Q: How does a binder grip a site where nonpolar strand residues lie beside loops carrying prolines, aromatic rings and exposed backbone? The target is a Gp5/Type VI secretion system Vgr protein OB-fold domain-containing protein from Comamonadaceae.

Target: MAIPQRNTPAASPVQGSVRVGKILRIDSGGAAIVEIDDQPIPAEIAAHLPWPVPGQRVAVMQDAEEPALVLAAYPLREAAAMSNGQDSGVQSAGVGFDPTTGTLRIHAQRLDLTALGSVEIRCGDSVLRFNAQGSVVLEAQAITQSSIGPYRIEGASIDLN

Starting 90-residue minibinder: SSALEEILEEIAKYYVRLGKFKSEEDALAFLNVGLHISLKIQKAGKLPSEEEFMALAKKYDPDGVLAGYEEHLKNAYNLMKNKYEFKKAQ

The two are predicted to dock like this:
């Protein structure tokens, strides 16, 4: 038997430089936008990795001739620090709370929220509320809606000021 | 490779602190298996079956370090499948 190589078979899998960057966002096509040296770089995400979340540190392979590739990710540390007995699936969902800033982050491939009566998102006087009877209310001092593509509004009637 | 190995070792320490692996050696084995498989699949451009994925995981873990981590490997396969299906739906 040849000497076993636990982590690296016969050929090195990485040929370019590897640098640590920070995830800014995931675009609509599933590519990561990674900040390296204050420059946003598009990168593909290695198949074995969960979707990274904004702020997550990642190792990126760069080659002059090929698209950049996220090879590895630092796991979300706040989820583990706060989790007593909460295991595996929840940690991979990217839920975390930063007590220094009071920030709760939720990043997942899919977010299912179901409430029997209502769902409300409120920041001061700005409110988005869903009611079990089928109404949706959006109220604020100002509302801006924009899209690059078509913007469609449909209803039995539409009242404009 | 030296820079990548240092980064993976650092990441493995985080996985142990988070309780996802019992030791840094186990975490490193998992990270390297995932990396090798992902690079192979990226070049092939094709989603493997779960059986093919598990066979590749065994190939890249000849010492059997990950024998107790089949659930972690199946989860990695499901993540890969979900990303592949997401890109096809675009």
């Amino acid at each position: 038997m040849a000497i076993p190589q636990r982590n690296t078979p016969a050929a090195s899998p990485v040929q370019g430089s590897v640098r640590v960057g920070k995830i800014l966002r995931i675009d609509s096509g599933g590519a990561a936008i990674v900040e390296i040296d204050d420059q946003p770089i598009p990168a593909e995400i290695a198949a074995h990795l969960p979707w990274p979340v904004p702020g997550q540190r990642v190792a990126v392979m760069q080659d002059a001739e090929e698209p950049a590739l996220v090879l590895a990710a630092y796991p979300l540390r706040e989820a583990a620090a706060m989790s007593n007995g909460q295991d595996s699936g929840v940690q991979s969902a990217g839920v975390g709370f930063d007590p220094t800033t009071g920030t709760l982050r939720i990043h997942a491939q899919r977010l299912d929220l179901t409430a029997l009566g209502s769902v409300e998102i409120r920041c001061g006087d700005s409110v988005l509320r869903f009611n079990a009877q089928g109404s949706v209310v959006l109220e604020a001092q100002a509302i801006t809606q924009s899209s690059i593509g078509p913007y469609r509004i449909e209803g039995a009637s539409i009242d404009l000021n | 490779s030296s820079a990548l190995e240092e980064i993976l070792e650092e990441i493995a320490k985080y996985y142990v602190r988070l309780g996802k692996f019992k030791s840094e050696e186990d975490a490193l084995a998992f990270l390297n298996v995932g990396l090798h498989i992902s690079l192979k699949i990226q070049k092939a451009g094709k989603l493997p079956s779960e059986e093919e994925f598990m066979a590749l995981a065994k190939k890249y873990d000849p010492d059997g370090v990950l024998a107790g981590y089949e659930e972690h490997l199946k989860n990695a396969y499901n993540l890969m499948k979900n990303k592949y299906e997401f890109k096809k739906a675009q």

A: It has to cover greasy surface without stranding polar groups. All structures and binding effects here are computed by a model, not measured.

Q: What does L18Y do in the binder's first helix?

A: Leu18 rests on target Pro75. With tyrosine, the modelled interface improves, and this design becomes the incumbent, the base for further mutations. Tyr18 keeps Pro75 and adds target Leu76 and Arg77, probably because its ring spans more of that loop.

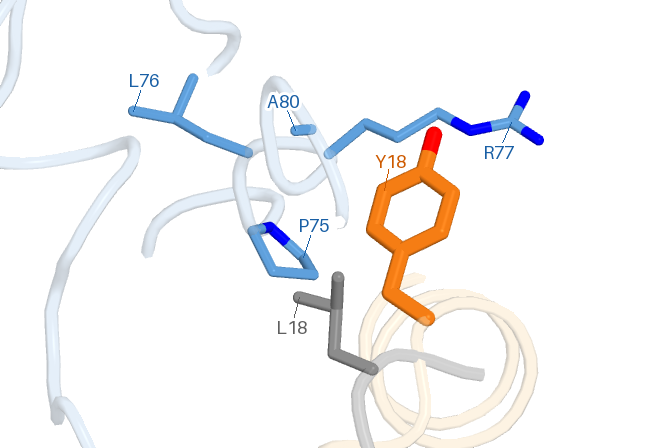
L18Y beside target Pro75, Leu76 and Arg77, with the old side chain gray, the new one orange and target residues blue. Throughout, dashed lines are the polar contacts of just the one model drawn; a bond that most other predictions lack is treated as absent in the text.

Q: And Y14H, one turn away?

A: Tyr14 lies against target Tyr74 and Pro75 and hydrogen-bonds to Arg57. Histidine is expected to reduce affinity, so Tyr14 stays. The packing survives but the hydrogen bond disappears, suggesting that the shorter side chain cannot reach.

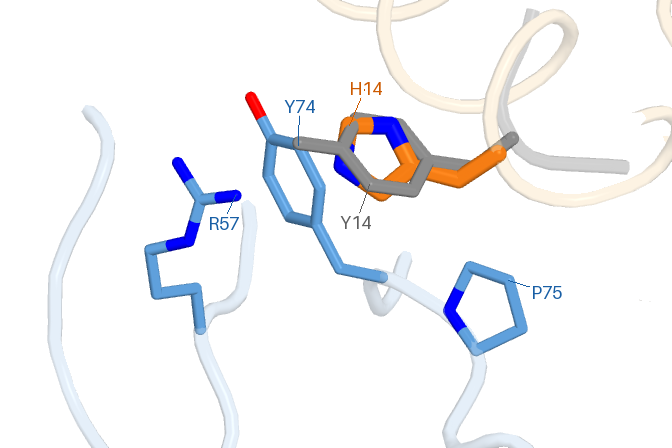
Y14H with target Arg57, Tyr74 and Pro75.

Q: What about V65S?

A: Val65, in a binder loop, has no lasting contact with the target. The prediction is essentially unchanged, and the incumbent stands. Serine finds no partner either, which probably explains the indifference.

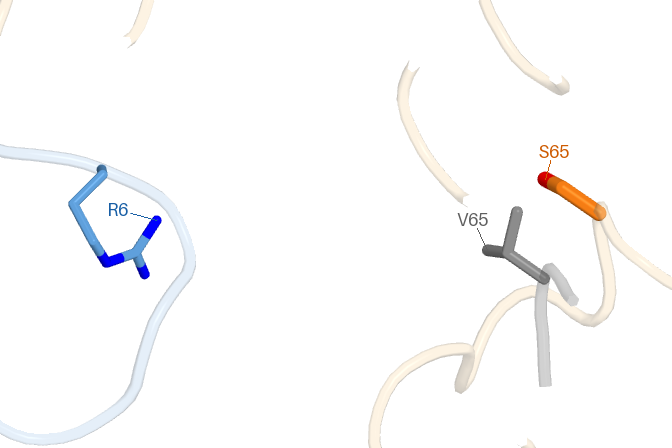
V65S with target Arg6.

Q: How do L39E and L79R fare together?

A: Leu39 in helix 2 touches target Pro13, and Leu79 in helix 4 touches target Pro50. The pair brings a predicted gain and is carried forward. Glu39 now meets target Ile3, Arg79 stays on Pro50, and binder Leu4 trades target Val14 for Leu71. The shifted fit may help, but neither mutation can be credited alone.

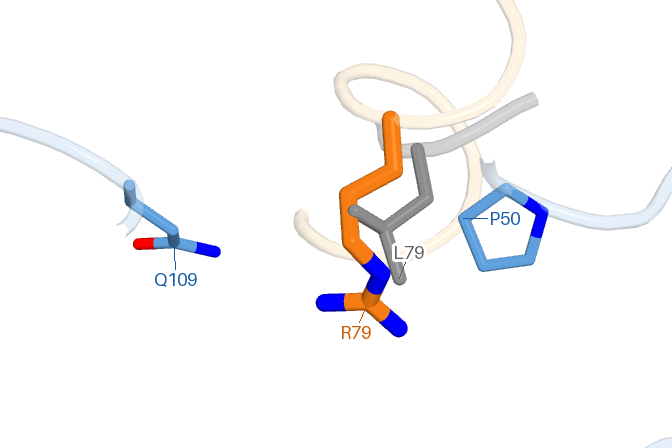
L79R with target Pro50 and Gln109.

Q: What happens with L35Y and M80G?

A: Leu35 sits on target Leu71, and Met80 on target Ala47 and His48. The modelled interface deteriorates sharply, and both mutations are dropped. Tyr35 adds target Met61, while Gly80 has only a backbone hydrogen bond to Ala47. Glycine removes packing and may loosen helix 4, though the bulky tyrosine could also be responsible.

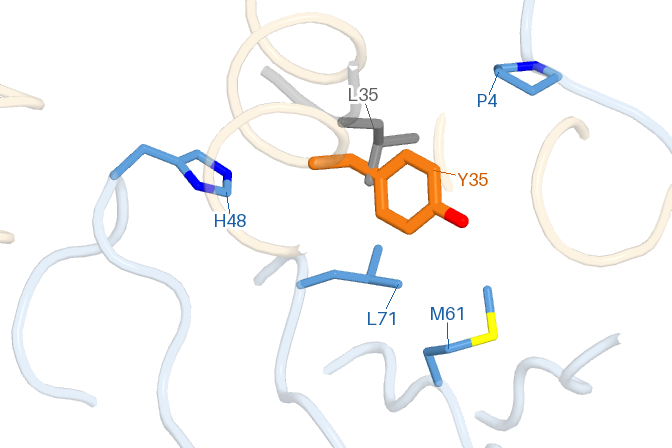
L35Y with target His48, Met61 and Leu71.

Q: And E5F with R79M?

A: Glu5 grazes target Pro9, and Arg79 leans on target Pro50. Predicted affinity holds level, so the incumbent remains. Phe5 finds no steady partner, and Met79 keeps the proline contact, hinting that this contact needs no charge.

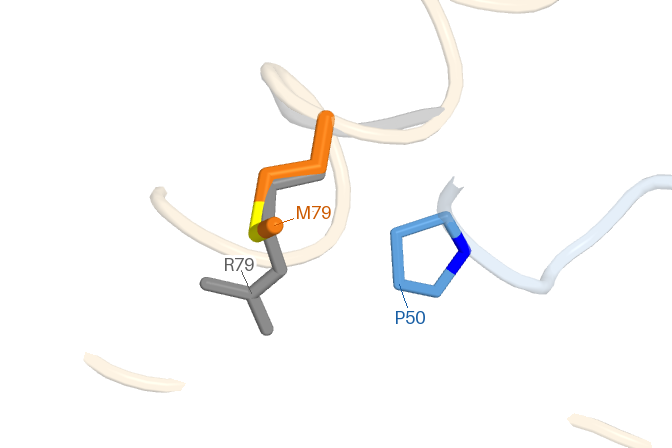
R79M at target Pro50, with the old binder laid onto the new pose.

Q: What about Y18F, K20Y and S38T?

A: Tyr18 covers target Pro75 through Arg77. Binder Lys20 touches that proline, hydrogen-bonds to the target's Leu76 backbone and forms a salt bridge with its Glu78. Ser38 hydrogen-bonds to target His48 and the Ala47 backbone. The result is a predicted loss, and none is kept. Phe18 still lies along the loop, Tyr20 swaps lysine's contacts for a hydrogen bond to target Arg77, and Thr38 loses His48. The missing salt bridge is one of several plausible causes.

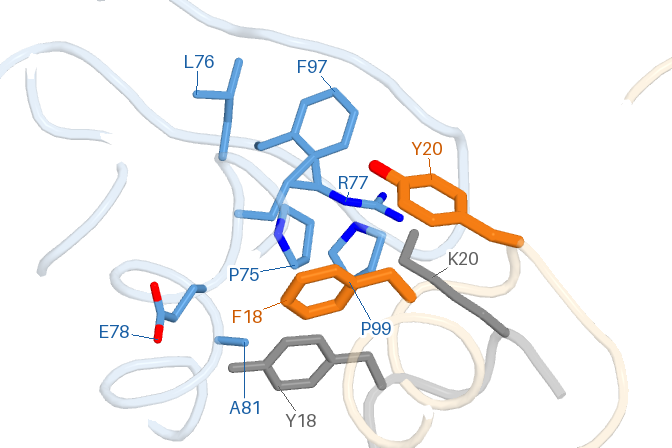
Y18F and K20Y with target Pro75, Leu76, Arg77 and Glu78.

Q: What do E39L and I41R do?

A: Glu39 contacts target Ile3, and Ile41 target Ala47. The modelled interface is about as good as before, leaving the incumbent in place. Leu39 only brushes the target and Arg41 has no stable contact, but binder Arg79 and Met80 gain hydrogen bonds to target backbone, which may compensate.

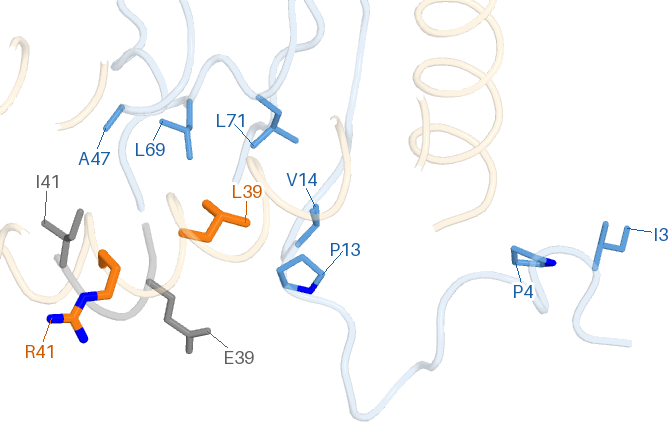
E39L and I41R with target Ile3, Ala47, Leu69 and Leu71.

Q: And L4R with L28W?

A: Leu4 nestles against target Val18 and Leu71, while Leu28 has no regular target partner. This design is expected to reduce affinity greatly and is set aside. Arg4 retains only Val18, and Trp28 stays unengaged. Charge on a nonpolar patch is a likely cost, although tryptophan might disturb the binder's own fold.

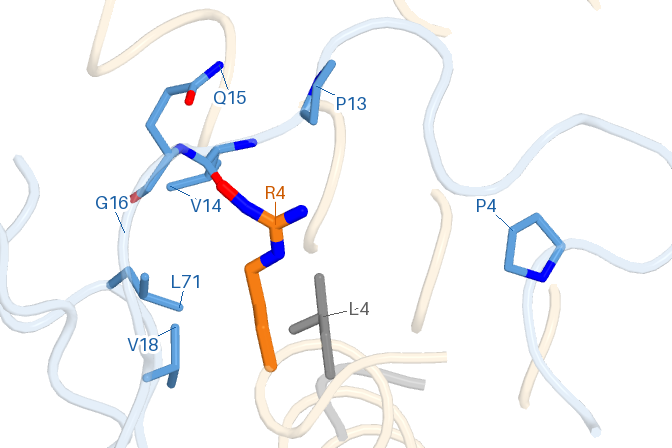
L4R with target Val14, Val18 and Leu71.

Q: What does Y18N do?

A: Tyr18 spans target Pro75, Leu76 and Arg77. Asparagine gives a large predicted loss, so tyrosine stays. Asn18 scarcely reaches target Pro75 and Ala80, and binder Lys20 also slips off that proline. A small polar group apparently cannot replace the ring's broad surface.

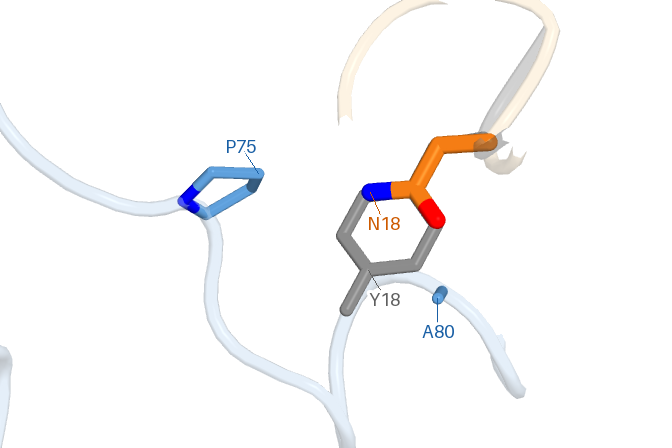
Y18N with target Pro75 and Ala80, the old binder laid onto the new pose.

Q: How about L8V and Y15H?

A: Leu8 lightly touches target Ala72, and Tyr15 presses on target Pro75. The modelled interface deteriorates severely, and the pair is discarded. The binder cannot be placed reliably, so there are no new contacts to explain why.

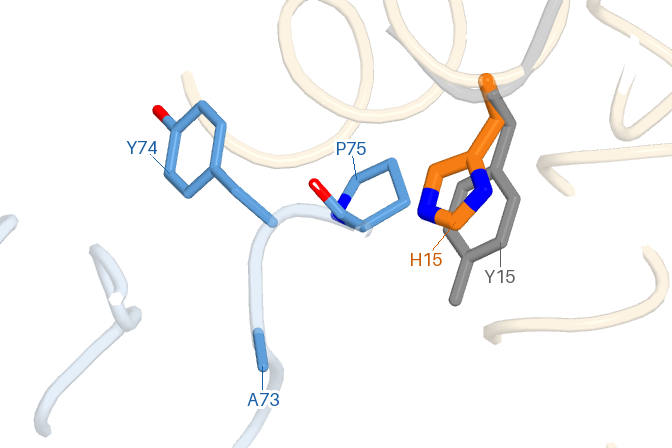
Y15H with target Ala73, Tyr74 and Pro75, the variant laid onto the earlier design's pose.

Q: And S38V alone?

A: Ser38 hydrogen-bonds to target Ala47 and His48. Valine is expected to reduce affinity and is not adopted. It lies against target Ala46 and His48 without those bonds, and binder Gly34 loses its backbone bond to His48. A branched side chain may be too bulky so close to this loop.

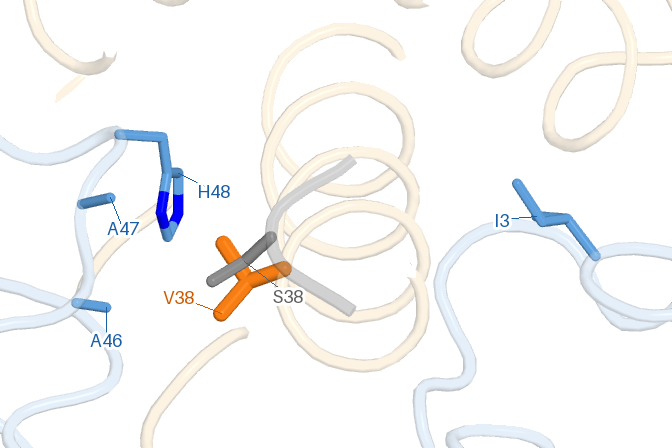
S38V with target Ala46, Ala47 and His48.

Q: What about L4I?

A: Leu4 bridges target Val18 and Leu71. Its isomer produces a large predicted loss, so leucine remains. Ile4 holds only Val18. Since both residues are hydrophobic, side-chain shape seems to matter here.

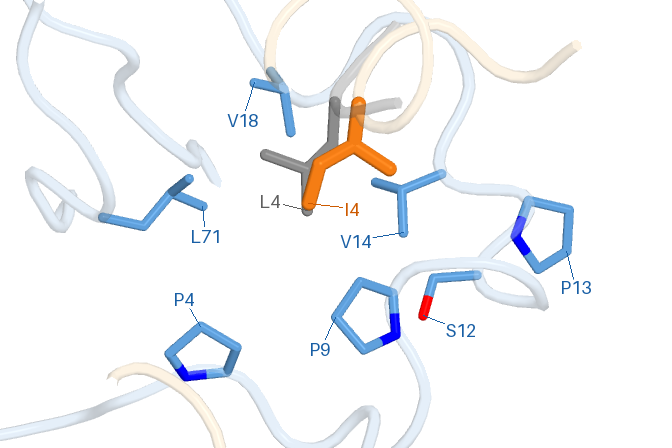
L4I with target Val14, Val18 and Leu71.

Q: What comes of Y15V, S38V and K87Y?

A: Tyr15 meets target Pro75, Ser38 bonds to target Ala47 and His48, and Lys87 lies on target Trp51. Predicted affinity falls steeply, and the incumbent stands. No dependable pose emerges. S38V is already unfavorable alone, and the other two mutations' shares cannot be separated.

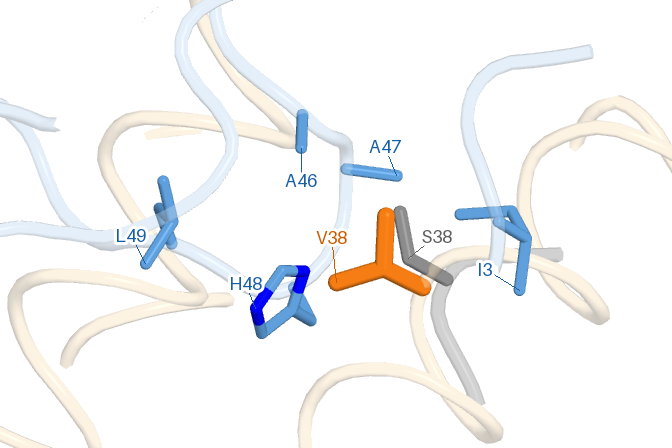
S38V with target Ala46, Ala47 and His48, the variant laid onto the earlier design's pose.

Q: And K20N with I41G?

A: Lys20 engages target Pro75, Leu76 and Glu78, while Ile41 covers target Ala47. The predicted loss is large, and neither is retained. The binder's placement is uncertain, so a lost salt bridge or a helix weakened by glycine is only a guess.

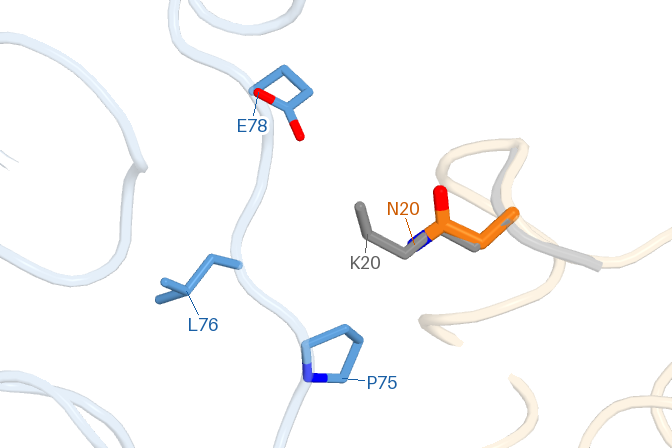
K20N with target Pro75, Leu76 and Glu78, the variant laid onto the earlier design's pose.

Q: What about H36R, S38A and R79L?

A: His36 hydrogen-bonds to target Asn7, Ser38 bonds to target Ala47 and His48, and Arg79 touches target Pro50. The combination is expected to enhance affinity and becomes the incumbent. Arg36 has no steady contact, Ala38 sits against His48, and Leu79 covers Pro50 plus target Ser92. Compact nonpolar packing may outweigh the lost hydrogen bonds, though no single mutation is isolated.

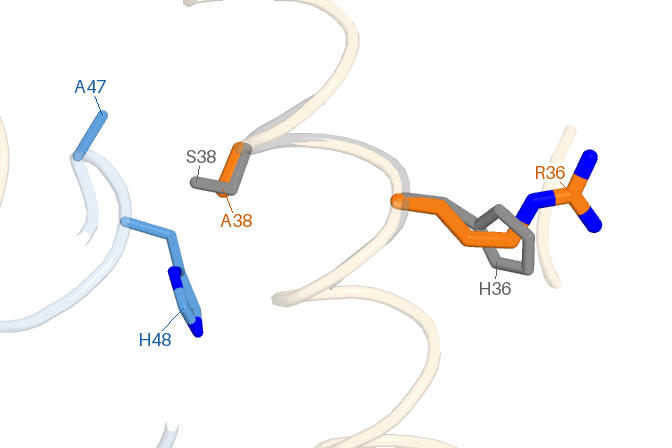
S38A and H36R with target Ala47 and His48, the old binder laid onto the new pose.

Q: How do Y15F, L35V and F86L fare?

A: Tyr15 rests on target Pro75, Leu35 on target Leu71, and Phe86 on target Trp51 and His107. The modelled interface deteriorates greatly, so all three are dropped. Phe15 keeps its contact, Val35 only skims Leu71, and Leu86 keeps Trp51 but exchanges His107 for target Thr114. The smaller side chains at 35 and 86 may fill their spaces poorly.

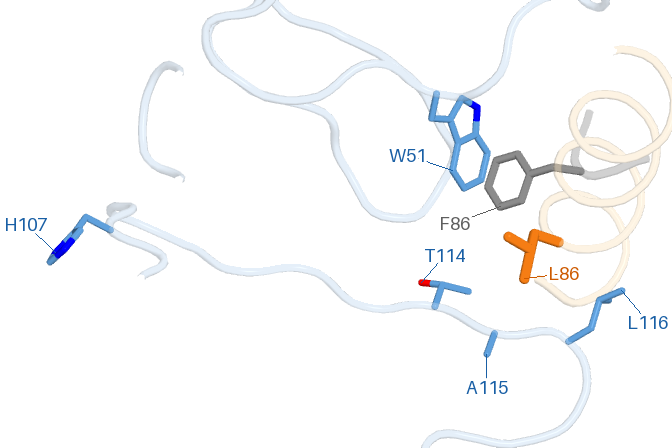
F86L with target Trp51, His107 and Thr114.

Q: And L4R with Q90M?

A: Leu4 contacts target Val18 and Leu71, and the binder's terminal Gln90 grazes target Ser28. A large predicted loss follows, and the incumbent is unchanged. Arg4 keeps both partners, and Met90 settles on target Ser28 and Gly29, so the contacts alone do not explain it. Burying arginine's charge is a plausible cost in both L4R designs.

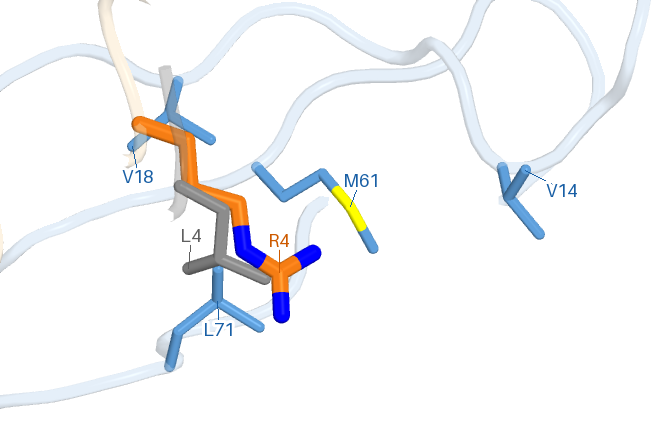
L4R with target Val14, Val18, Met61 and Leu71.

Q: Which design is best overall?

A: The one carrying L18Y, H36R, S38A and L39E, with position 79 back at leucine. Its modelled interface is confidently placed and far better than the starting one.

Its sequence: SSALEEILEEIAKYYVRYGKFKSEEDALAFLNVGLRIAEKIQKAGKLPSEEEFMALAKKYDPDGVLAGYEEHLKNAYNLMKNKYEFKKAQ

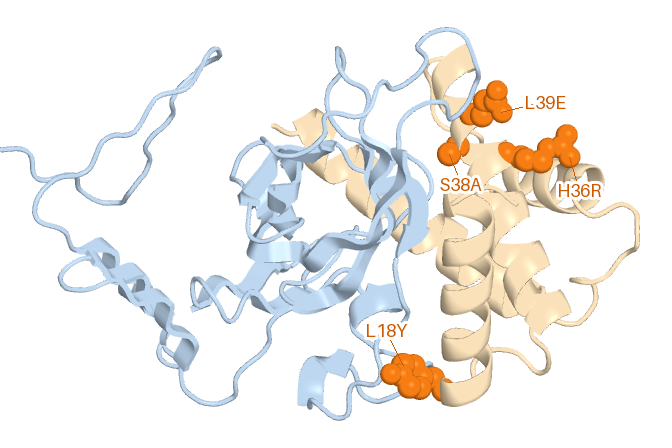
The whole final complex, target pale blue and binder pale orange, with side chains that differ from the start as orange spheres.

Q: What does this target want from a binder?

A: The predictions favor leucine at binder position 4 against target Val18 and Leu71, with binder Ile7, Ile11 and Leu35 extending the nonpolar cover over the strands. They favor tyrosines at binder positions 14, 15 and 18 around target Pro75, with the clearest evidence at 14 and 18, and Lys20 alongside.

Along the target loop from Ala46 to Trp51, the favored binder has a small residue at 38, packing from Leu79, Met80 and Phe86, and Lys83 hydrogen-bonding to the backbone. The predictions argue against isoleucine or arginine at 4, shorter polar residues at 14 or 18, and branching at 38. Glycine at helical contacts also looks risky, though it appears only in combination with other mutations.